The surface this binder covers is a greasy groove between helices, lined with phenylalanine, leucine and valine and edged by acidic side chains, with a few arginines nearby. It belongs to a bacterial acyl carrier protein, a small and strongly acidic domain. The binder is a nanobody, a single antibody domain that reaches its target mostly through three loops, CDR1 to CDR3. Structures and binding outcomes alike were computed by a model; nothing here was measured.

Target, acyl carrier protein: MSTSDTVRSILVSKVYVEVPINEMDDDAGLRDDFGVDSLGFVELRAQLEDTFGIEIEDDDFNADNFSTIANIVGYVDRVKNGDAVGAPSTAQNT

Starting nanobody, the first baseline: QVQLVESVGGLVQPGDSLRLSCAASGPTRYILEMAWFRQVPGKEREFVSHIELMFGTNYADSVEGRFTISRDSAKRTVYLQMNTLAPEDTAAYYCAASTTLVEDPRYEGEYDSWGQGTLVTVSS

Predicted complex (target, then binder):
């Protein structure tokens, strides 16, 4: 089950988004297209932490990481692989 | 319990800008939404601006276009950038926060934590 499939399942079953899973475009806005409110984002953060066994820092709980399914998946995959410190593409420190 | 502390306000001239900040301490991970209110002595406290956890903002008509609410990335500090200040903006400014969803951002009862207030005076 892909990270994307898992995130969609969380949105339906735990955040109670009413958009059918097969209509959830990866680039659609969680707030504007799926109607996720402030409580929904807090629940999503907790569910991602529990499901993927990660800690989401307060600085990472932001619009850049949480705006779309694609952004959430990208963030979760980076953290699961231990890439959190490598997120700013600065691995080549000149 | 969440505690809110506003920055020091000030005395400014008409047309000046001023930025207020409000720092939250305590169990800040549970703060959902934050707001600014203000009170002119002898009048009821009135709504100024509100910010959601992630995306949305709201403004009173009297300040829209002049005031901007924003929030730091860790969600512990809220800011109010006040531009083009006028004597009518003279008031005590209060920071507010809610640990529950805000349905009507203009209603004081939506917010369960409040700062002590900071005075902003725009000379006439």
């Amino acid at each position: 089950m892909s990270t994307s499939d898992t995130v969609r399942s969380i949105l339906v079953s735990k955040v109670y988004v009413e958009v059918p899973i097969n209509e959830m475009d990866d680039d659609a806005g969680l707030r504007d297209d799926f109607g996720v409110d402030s409580l929904g984002f807090v629940e999503l953060r907790a569910q991602l932490e529990d499901t993927f066994g990660i800690e989401i820092e307060d600085d990472d709980f932001n619009a850049d990481n949480f705006s779309t399914i694609a952004n959430i998946v990208g963030y979760v995959d980076r953290v699961k692989n231990g890439d959190a410190v490598g997120a700013p593409s600065t691995a080549q420190n000149t | 319990q969440v505690q809110l502390v506003e920055s020091v306000g000030g005395l400014v001239q008409p047309g000046d800008s001023l930025r207020l900040s409000c720092a939250a301490s305590g169990p800040t991970r549970y703060i959902l939404e934050m707001a600014w209110f203000r009170q002119v002595p002898g009048k009821e406290r009135e709504f100024v601006s509100h910010i959601e956890l992630m995306f949305g903002t709201n403004y009173a008509d009297s300040v829209e276009g002049r005031f901007t609410i924003s929030r730091d990335s860790a969600k512990r500090t809220v800011y109010l950038q006040m531009n083009t200040l006028a004597p009518e903006d003279t008031a005590a400014y209060y920071c507010a926060a809610s640990t529950t969803l805000v349905e009507d951002p203009r209603y004081e009862g939506e917010y369960d934590s409040w700062g002590q207030g900071t005075l902003v005076t725009v000379s006439s």

Residues are numbered sequentially along each chain as shown. On the target, Ser38 is the conserved serine that carries the phosphopantetheine arm. It starts a helix that also presents Leu39, Phe41, Val42, Arg45 and Glu49, while Phe61, Asn62, Ala63 and Phe66 form the opposite wall. In the starting model, the binder's CDR1 placed Arg29 against target Arg45 and in a salt bridge with Glu49, and Leu32 against Ser38 and Leu39. In CDR2, Glu52 paired with target Arg31, and Leu53, Met54 and Phe55 covered the groove. Leu101 of CDR3 met Asp37, Ser38 and Leu39, and framework Arg76 paired with Asp58.

The first variant was F55M + T57A, both in CDR2. Phe55 lay against the target's Arg31, Phe41, Ala63 and Ser67; Thr57 had no steady contact. Scoring F55M + T57A suggested unchanged binding to the target, so the baseline stayed. Met55 kept only slight contact with Arg31 and Ala63, and Ala57 touched nothing. The phenylalanine's wider contacts were probably worth little in this setting.

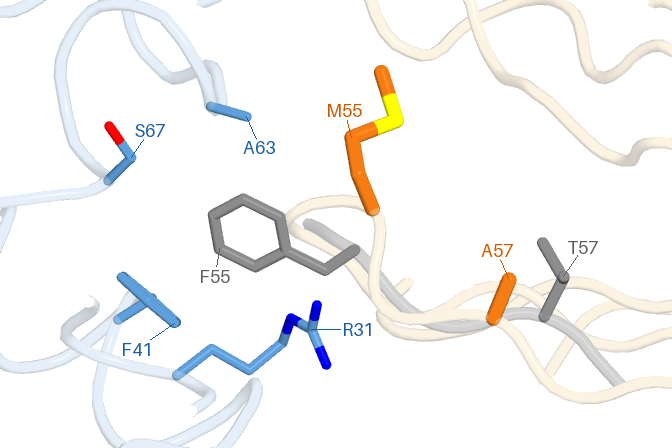
F55M and T57A in close-up, with the old side chains gray, the new ones orange, and target residues Arg31, Phe41, Ala63 and Ser67 blue. These views use one predicted model apiece and draw its polar contacts as dashes; some don't hold up in repeat predictions, and the text doesn't count them.

The next variant, F55M + L101M, paired the same CDR2 mutation with one in CDR3, where Leu101 touched target Asp37, Ser38 and Leu39. Swapped into the baseline, the pair was predicted not to alter binding, and the baseline again stayed. Met55 now rested on Ala63 alone, while Met101 kept all three of leucine's contacts, plausibly because both side chains are nonpolar and similar in size.

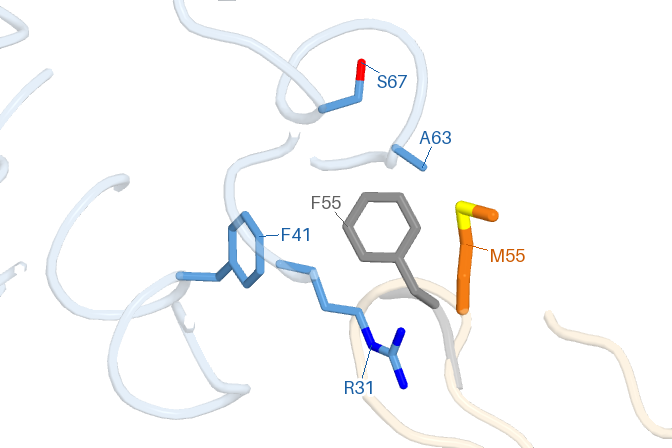
F55M in close-up, with target residues Arg31, Phe41, Ala63 and Ser67.

E52K + L53T + F55M changed three CDR2 positions at once. Glu52 held the salt bridge with target Arg31; Leu53 made a backbone hydrogen bond to Ser38 and touched Ser38 and Phe61; Phe55 sat as before. The variant was evaluated for its effect on binding, and the predicted call was favorable, so it became the new baseline. Lys52 only grazed Ser38, and Thr53 kept the backbone hydrogen bond and Phe61. Met55 moved onto Arg31, Asp37, Ser38 and Phe41, with a backbone hydrogen bond to Arg31. Glu33 lost its hydrogen bond to Ser38, and Leu101 its contact with Asp37. Trading a negative charge for a positive one may suit so acidic a target, but the three mutations cannot be separated.

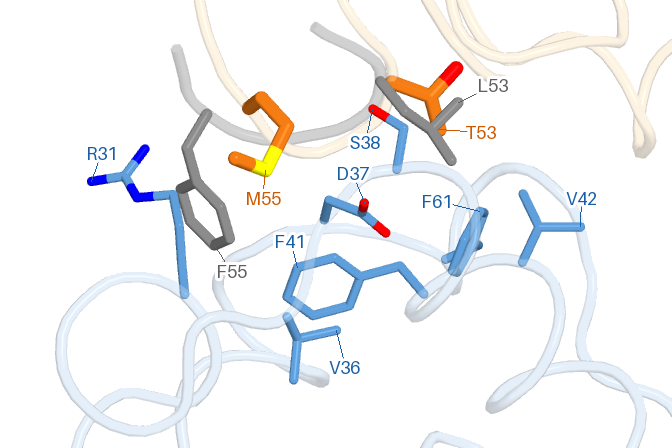
F55M and L53T in close-up, with target residues Arg31, Val36, Asp37, Ser38, Phe41, Val42 and Phe61.

Y30V + L32S moved to CDR1. Tyr30 only brushed target Val42, whereas Leu32 now covered Ser38, Leu39 and Val42. The binder with both mutations was predicted to be a far weaker hit than the baseline, which was kept. The model gave no trustworthy placement for either new side chain. Serine, small and polar, probably cannot replace leucine's greasy contact with Leu39 and Val42, though Y30V may have contributed.

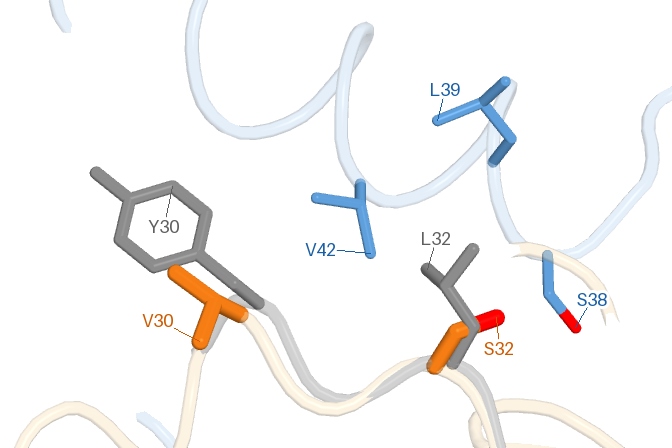
L32S and Y30V laid onto the earlier design's pose, with target residues Ser38, Leu39 and Val42.

R29N + M54Y touched both ends of the interface. Arg29 lay along target Arg45 and paired with Glu49; Met54 filled the space among Phe41, Phe61, Asn62 and Phe66. If the binder underwent both mutations, its complex was predicted to form much less readily, and the baseline stood. Neither residue could be placed reliably. Asparagine carries no charge to pair with Glu49, a likely part of the loss; the share due to M54Y is unknown.

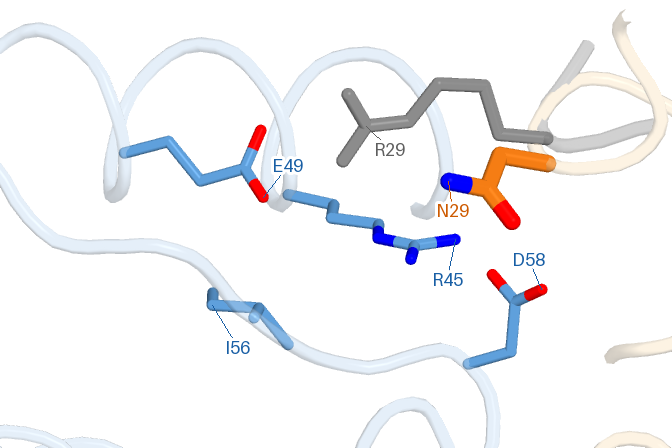
R29N laid onto the earlier design's pose, with target residues Arg45, Glu49, Ile56 and Asp58.

L32E + M55L altered Leu32, on target Ser38, Leu39 and Val42, and Met55, on Arg31, Asp37, Ser38 and Phe41. Under this variant, interaction with the target was predicted to be strongly disfavoured, and the baseline was retained. No dependable contacts emerged. A negative charge facing Leu39 and Val42 is the likelier problem, but the pairing leaves M55L unjudged.

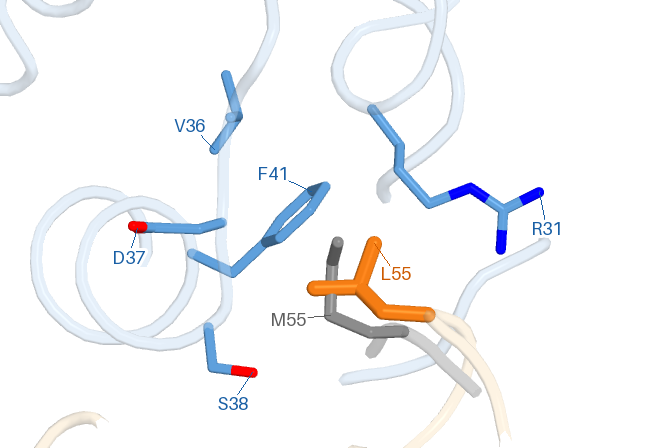
M55L laid onto the earlier design's pose, with target residues Arg31, Val36, Asp37, Ser38 and Phe41.

R29F + L101F put phenylalanine in place of Arg29, the partner of target Glu49, and of Leu101, which rested on Leu39. Scoring R29F + L101F suggested much poorer binding to the target, leaving the baseline in place. The pose was too uncertain to read. Like asparagine before it, phenylalanine cannot form the salt bridge, which may explain some of the drop.

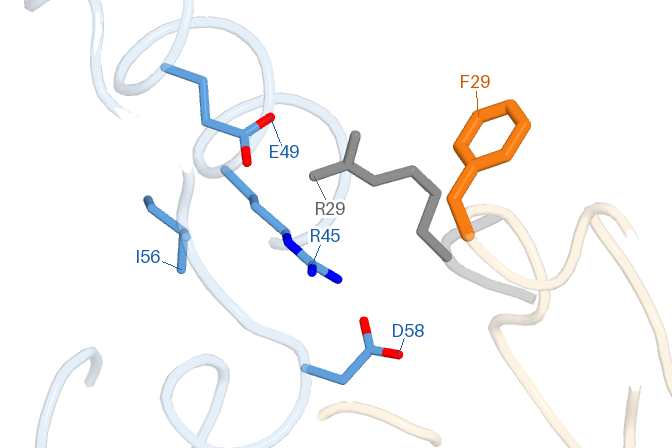
R29F laid onto the earlier design's pose, with target residues Arg45, Glu49, Ile56 and Asp58.

L32Q + K52S combined the CDR1 leucine over Ser38, Leu39 and Val42 with Lys52, which made only slight contact with Ser38. Swapped into the baseline, the pair was predicted to impair binding severely, and it was not carried forward. Neither new side chain was placed with confidence. Glutamine's polar end probably suits Leu39 and Val42 poorly; the effect of K52S remains open.

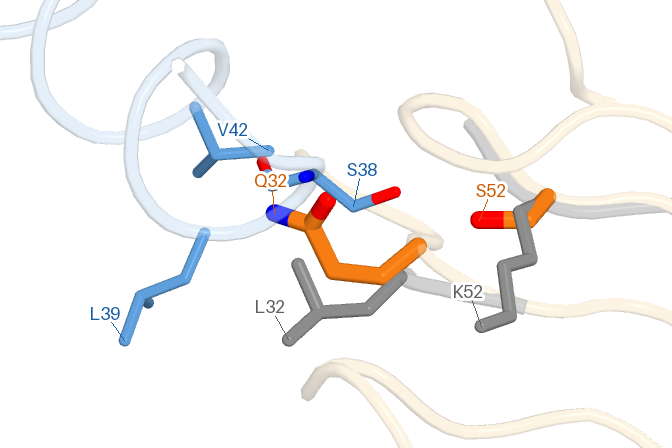
L32Q and K52S laid onto the earlier design's pose, with target residues Ser38, Leu39 and Val42.

T28I + L32V + M55Y changed Thr28, which had no steady contact, along with Leu32 and Met55 in their usual places. The variant was evaluated for its effect on binding, and the predicted call was unfavorable, though less severely so than for the previous few; the baseline stayed. Here the contacts could be read. Ile28 just reached target Asp58, Val32 kept Ser38 and Leu39 but lost Val42, and Tyr55 touched Arg31, Phe41 and Ala63 but no longer Asp37 or Ser38. Thr53 lost its backbone hydrogen bond to Ser38. Valine's shorter side chain may account for the missing Val42 contact.

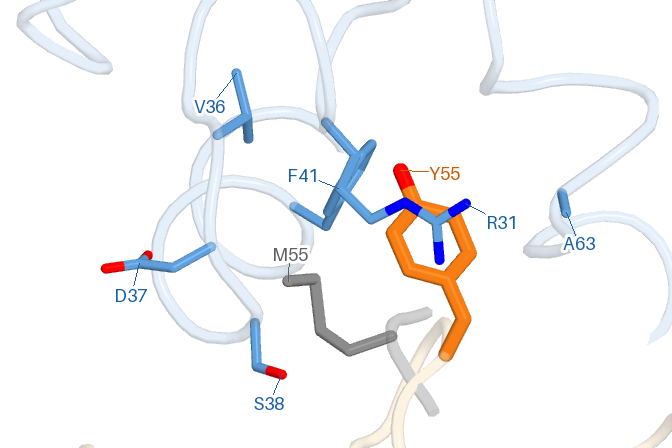
M55Y in close-up, with target residues Arg31, Val36, Asp37, Ser38, Phe41 and Ala63.

R106L + G109D lay in CDR3, at two positions with no steady target contact. The binder with both mutations was predicted to be a stronger hit than the baseline, and it became the new one. Leu106 and Asp109 still touched nothing on the target, so direct contacts do not explain the gain, nor can it be assigned to either mutation.

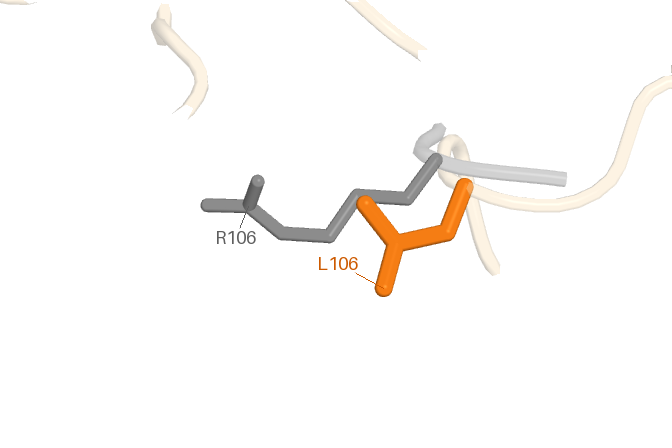
R106L in close-up, with no target residue near enough to be drawn.

I31A + T53H changed Ile31, which brushed target Val42, and Thr53, which made the backbone hydrogen bond to Ser38 and rested on Phe61. If the binder underwent both mutations, its complex was predicted to form far less readily, so the baseline remained. The new contacts could not be trusted. Histidine is bulkier than threonine and may have crowded this spot, but I31A came with it.

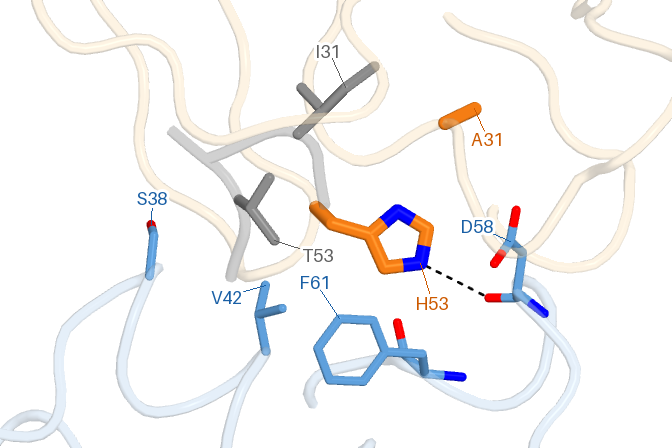
T53H and I31A in close-up, with target residues Ser38, Val42, Asp58 and Phe61.

L32G + M54D struck two greasy contacts together: Leu32 on target Ser38, Leu39 and Val42, and Met54 among Phe41, Phe61, Asn62 and Phe66. Under this variant, interaction was predicted to be heavily disfavoured, and the baseline was kept. No reliable arrangement was found. Glycine has no side chain to cover the patch, and aspartate would set a charge among phenylalanines; either could be responsible.

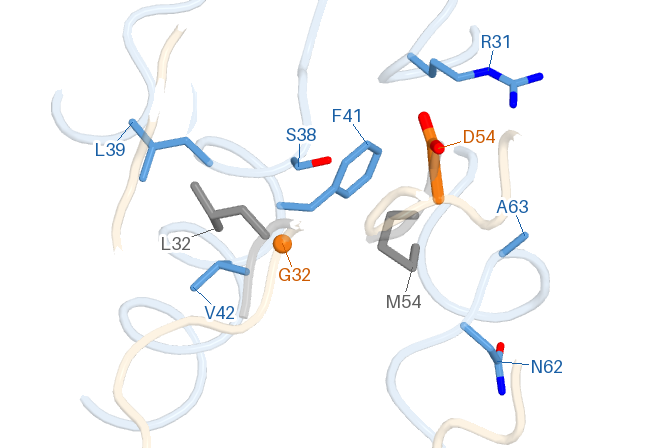
M54D and L32G laid onto the earlier design's pose, with target residues Arg31, Ser38, Leu39, Phe41, Val42, Asn62 and Ala63.

T28H + K52S involved two lightly engaged residues, Thr28 near target Asp58 and Lys52 near Ser38. Scoring T28H + K52S suggested much poorer binding to the target, and the baseline held. The model could not settle either side chain, and the slight contacts beforehand do not explain so large a drop.

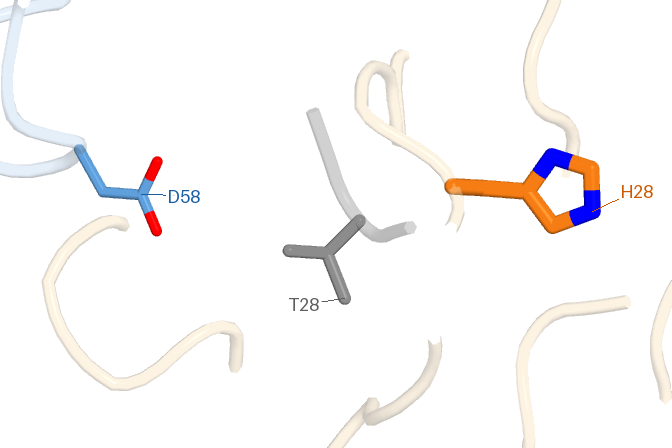
T28H laid onto the earlier design's pose, with target residue Asp58.

R29K + K52R + M54F kept the charge at two positions and a nonpolar side chain at the third. Arg29 now paired with both Glu49 and Glu55 of the target; Lys52 and Met54 sat as before. Swapped into the baseline, the trio was predicted to impair binding greatly, and it was set aside. Lys29 kept Arg45 and Glu49 but lost Glu55. Arg52 still only grazed Ser38, Phe54 held all of methionine's contacts and added a backbone hydrogen bond to Arg31, and Met55 lost Phe41. The missing salt bridge may matter, but the surviving contacts do not account for the size of the fall.

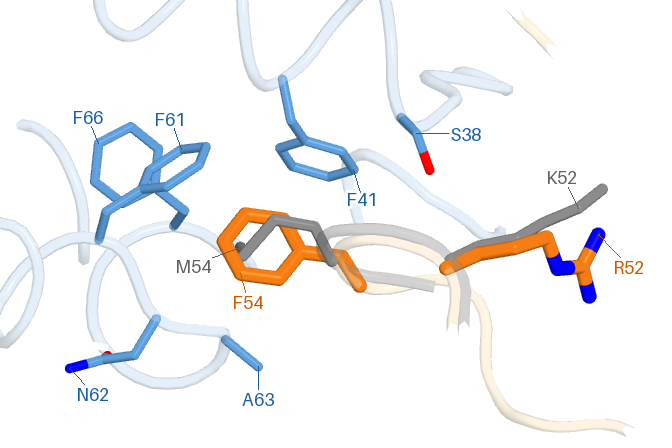
M54F and K52R in close-up, with target residues Ser38, Phe41, Phe61, Asn62, Ala63 and Phe66.

L32E + L101Y replaced both leucines that met target Leu39; Leu32 also covered Ser38 and Val42. The variant was evaluated for its effect on binding, and the predicted call was strongly unfavorable, leaving the baseline unchanged. Neither residue settled into a credible position. Glutamate's charge again seems ill matched to this nonpolar patch, while L101Y cannot be judged separately.

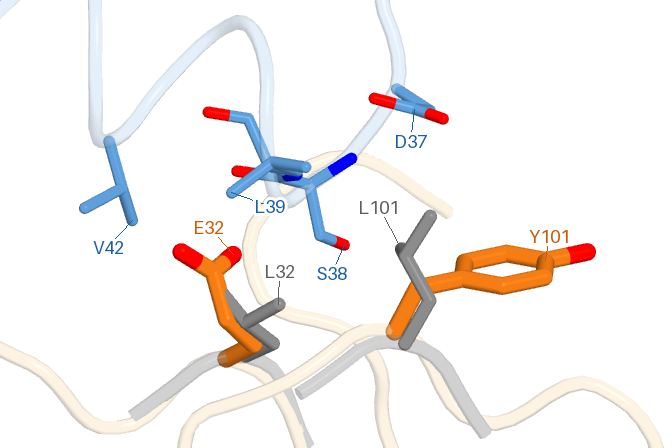
L32E and L101Y laid onto the earlier design's pose, with target residues Asp37, Ser38, Leu39 and Val42.

K52V + M54A changed Lys52, at the edge of Ser38, and Met54, deep among the target's Phe41, Phe61, Asn62 and Phe66. The binder with both mutations was predicted to be a far weaker hit than the baseline, which stayed. The new contacts were not resolved. Alanine is probably too small to cover what methionine did, though K52V also removed a positive charge.

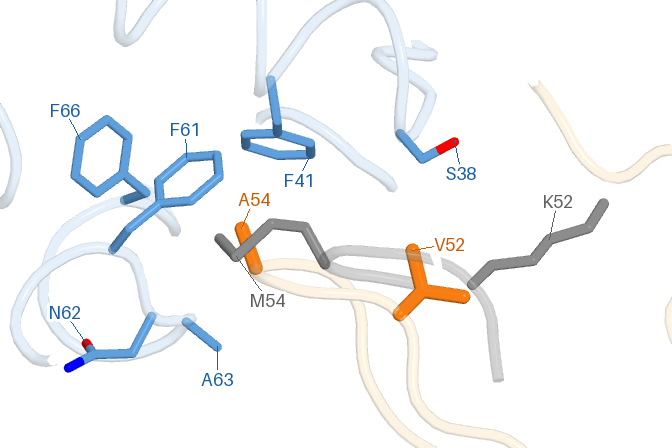
M54A and K52V in close-up, with target residues Ser38, Phe41, Phe61, Asn62, Ala63 and Phe66.

T28V + M55F changed Thr28, beside target Asp58, and Met55, on Arg31, Asp37, Ser38 and Phe41. If the binder underwent both mutations, its complex was predicted to form much less readily, and the baseline was retained. Phe55 kept all four contacts, but Val28 lost its slight one. Elsewhere, Arg29 lost Glu55 and Ala74 lost Asp59, while Leu101 gained Asp37. These modest shifts do not fully explain a large loss.

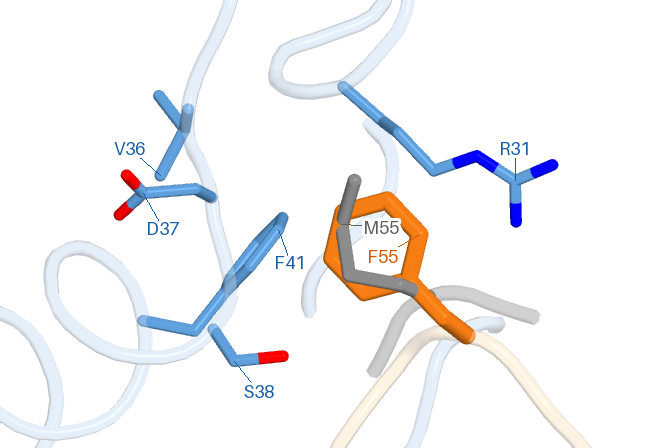
M55F in close-up, with target residues Arg31, Val36, Asp37, Ser38 and Phe41.

R29D + M54L + M55K changed the arginine paired with target Glu49 and Glu55 and both methionines in the groove. Under this variant, interaction was predicted to be severely disfavoured, and the baseline stood. No firm contacts could be assigned. Aspartate would probably repel the two glutamates that arginine had attracted, but the other mutations may share the blame.

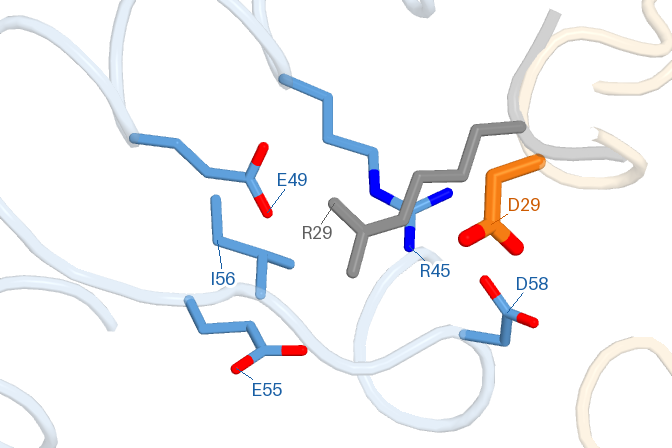
R29D laid onto the earlier design's pose, with target residues Arg45, Glu49, Glu55, Ile56 and Asp58.

The overall best was therefore the R106L + G109D variant, which also carried E52K, L53T and F55M. It was predicted to bind far better than the starting design, with moderate confidence in its interface.

Final nanobody: QVQLVESVGGLVQPGDSLRLSCAASGPTRYILEMAWFRQVPGKEREFVSHIKTMMGTNYADSVEGRFTISRDSAKRTVYLQMNTLAPEDTAAYYCAASTTLVEDPLYEDEYDSWGQGTLVTVSS

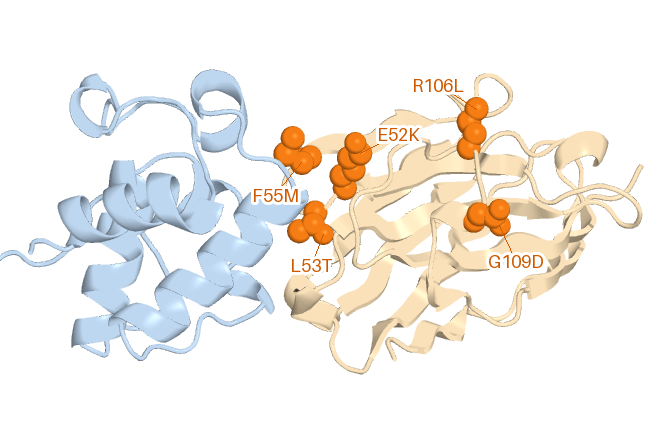
The whole final complex, with the target pale blue, the binder pale orange, and the side chains that differ from the start shown as orange spheres.

What this target appears to want, on these predictions, is a greasy center with a positive edge. At position 32, the predictions favor leucine over Ser38, Leu39 and Val42; polar, charged, missing and shorter side chains all accompanied losses. At 54, methionine among Phe41, Phe61 and Phe66 was never bettered, even by leucine or phenylalanine. At 29, arginine is favored for pairing with Glu49 and Glu55; neutral or acidic replacements are best avoided, and lysine fared no better. Each of these replacements came with other mutations, so the pattern is suggestive, not proven.

Position 55 is subtler: phenylalanine and methionine ranked alike early on, but in later baselines every variant that replaced methionine fell. Threonine at 53, with its backbone hydrogen bond to Ser38, and lysine at 52 arrived together in an improved design, and variants changing either later did worse. At 101, leucine or methionine looks acceptable, while the aromatic replacements appeared only in losing combinations. Finally, the gain from R106L + G109D is a reminder that residues without target contacts can still matter, even when the model does not show why.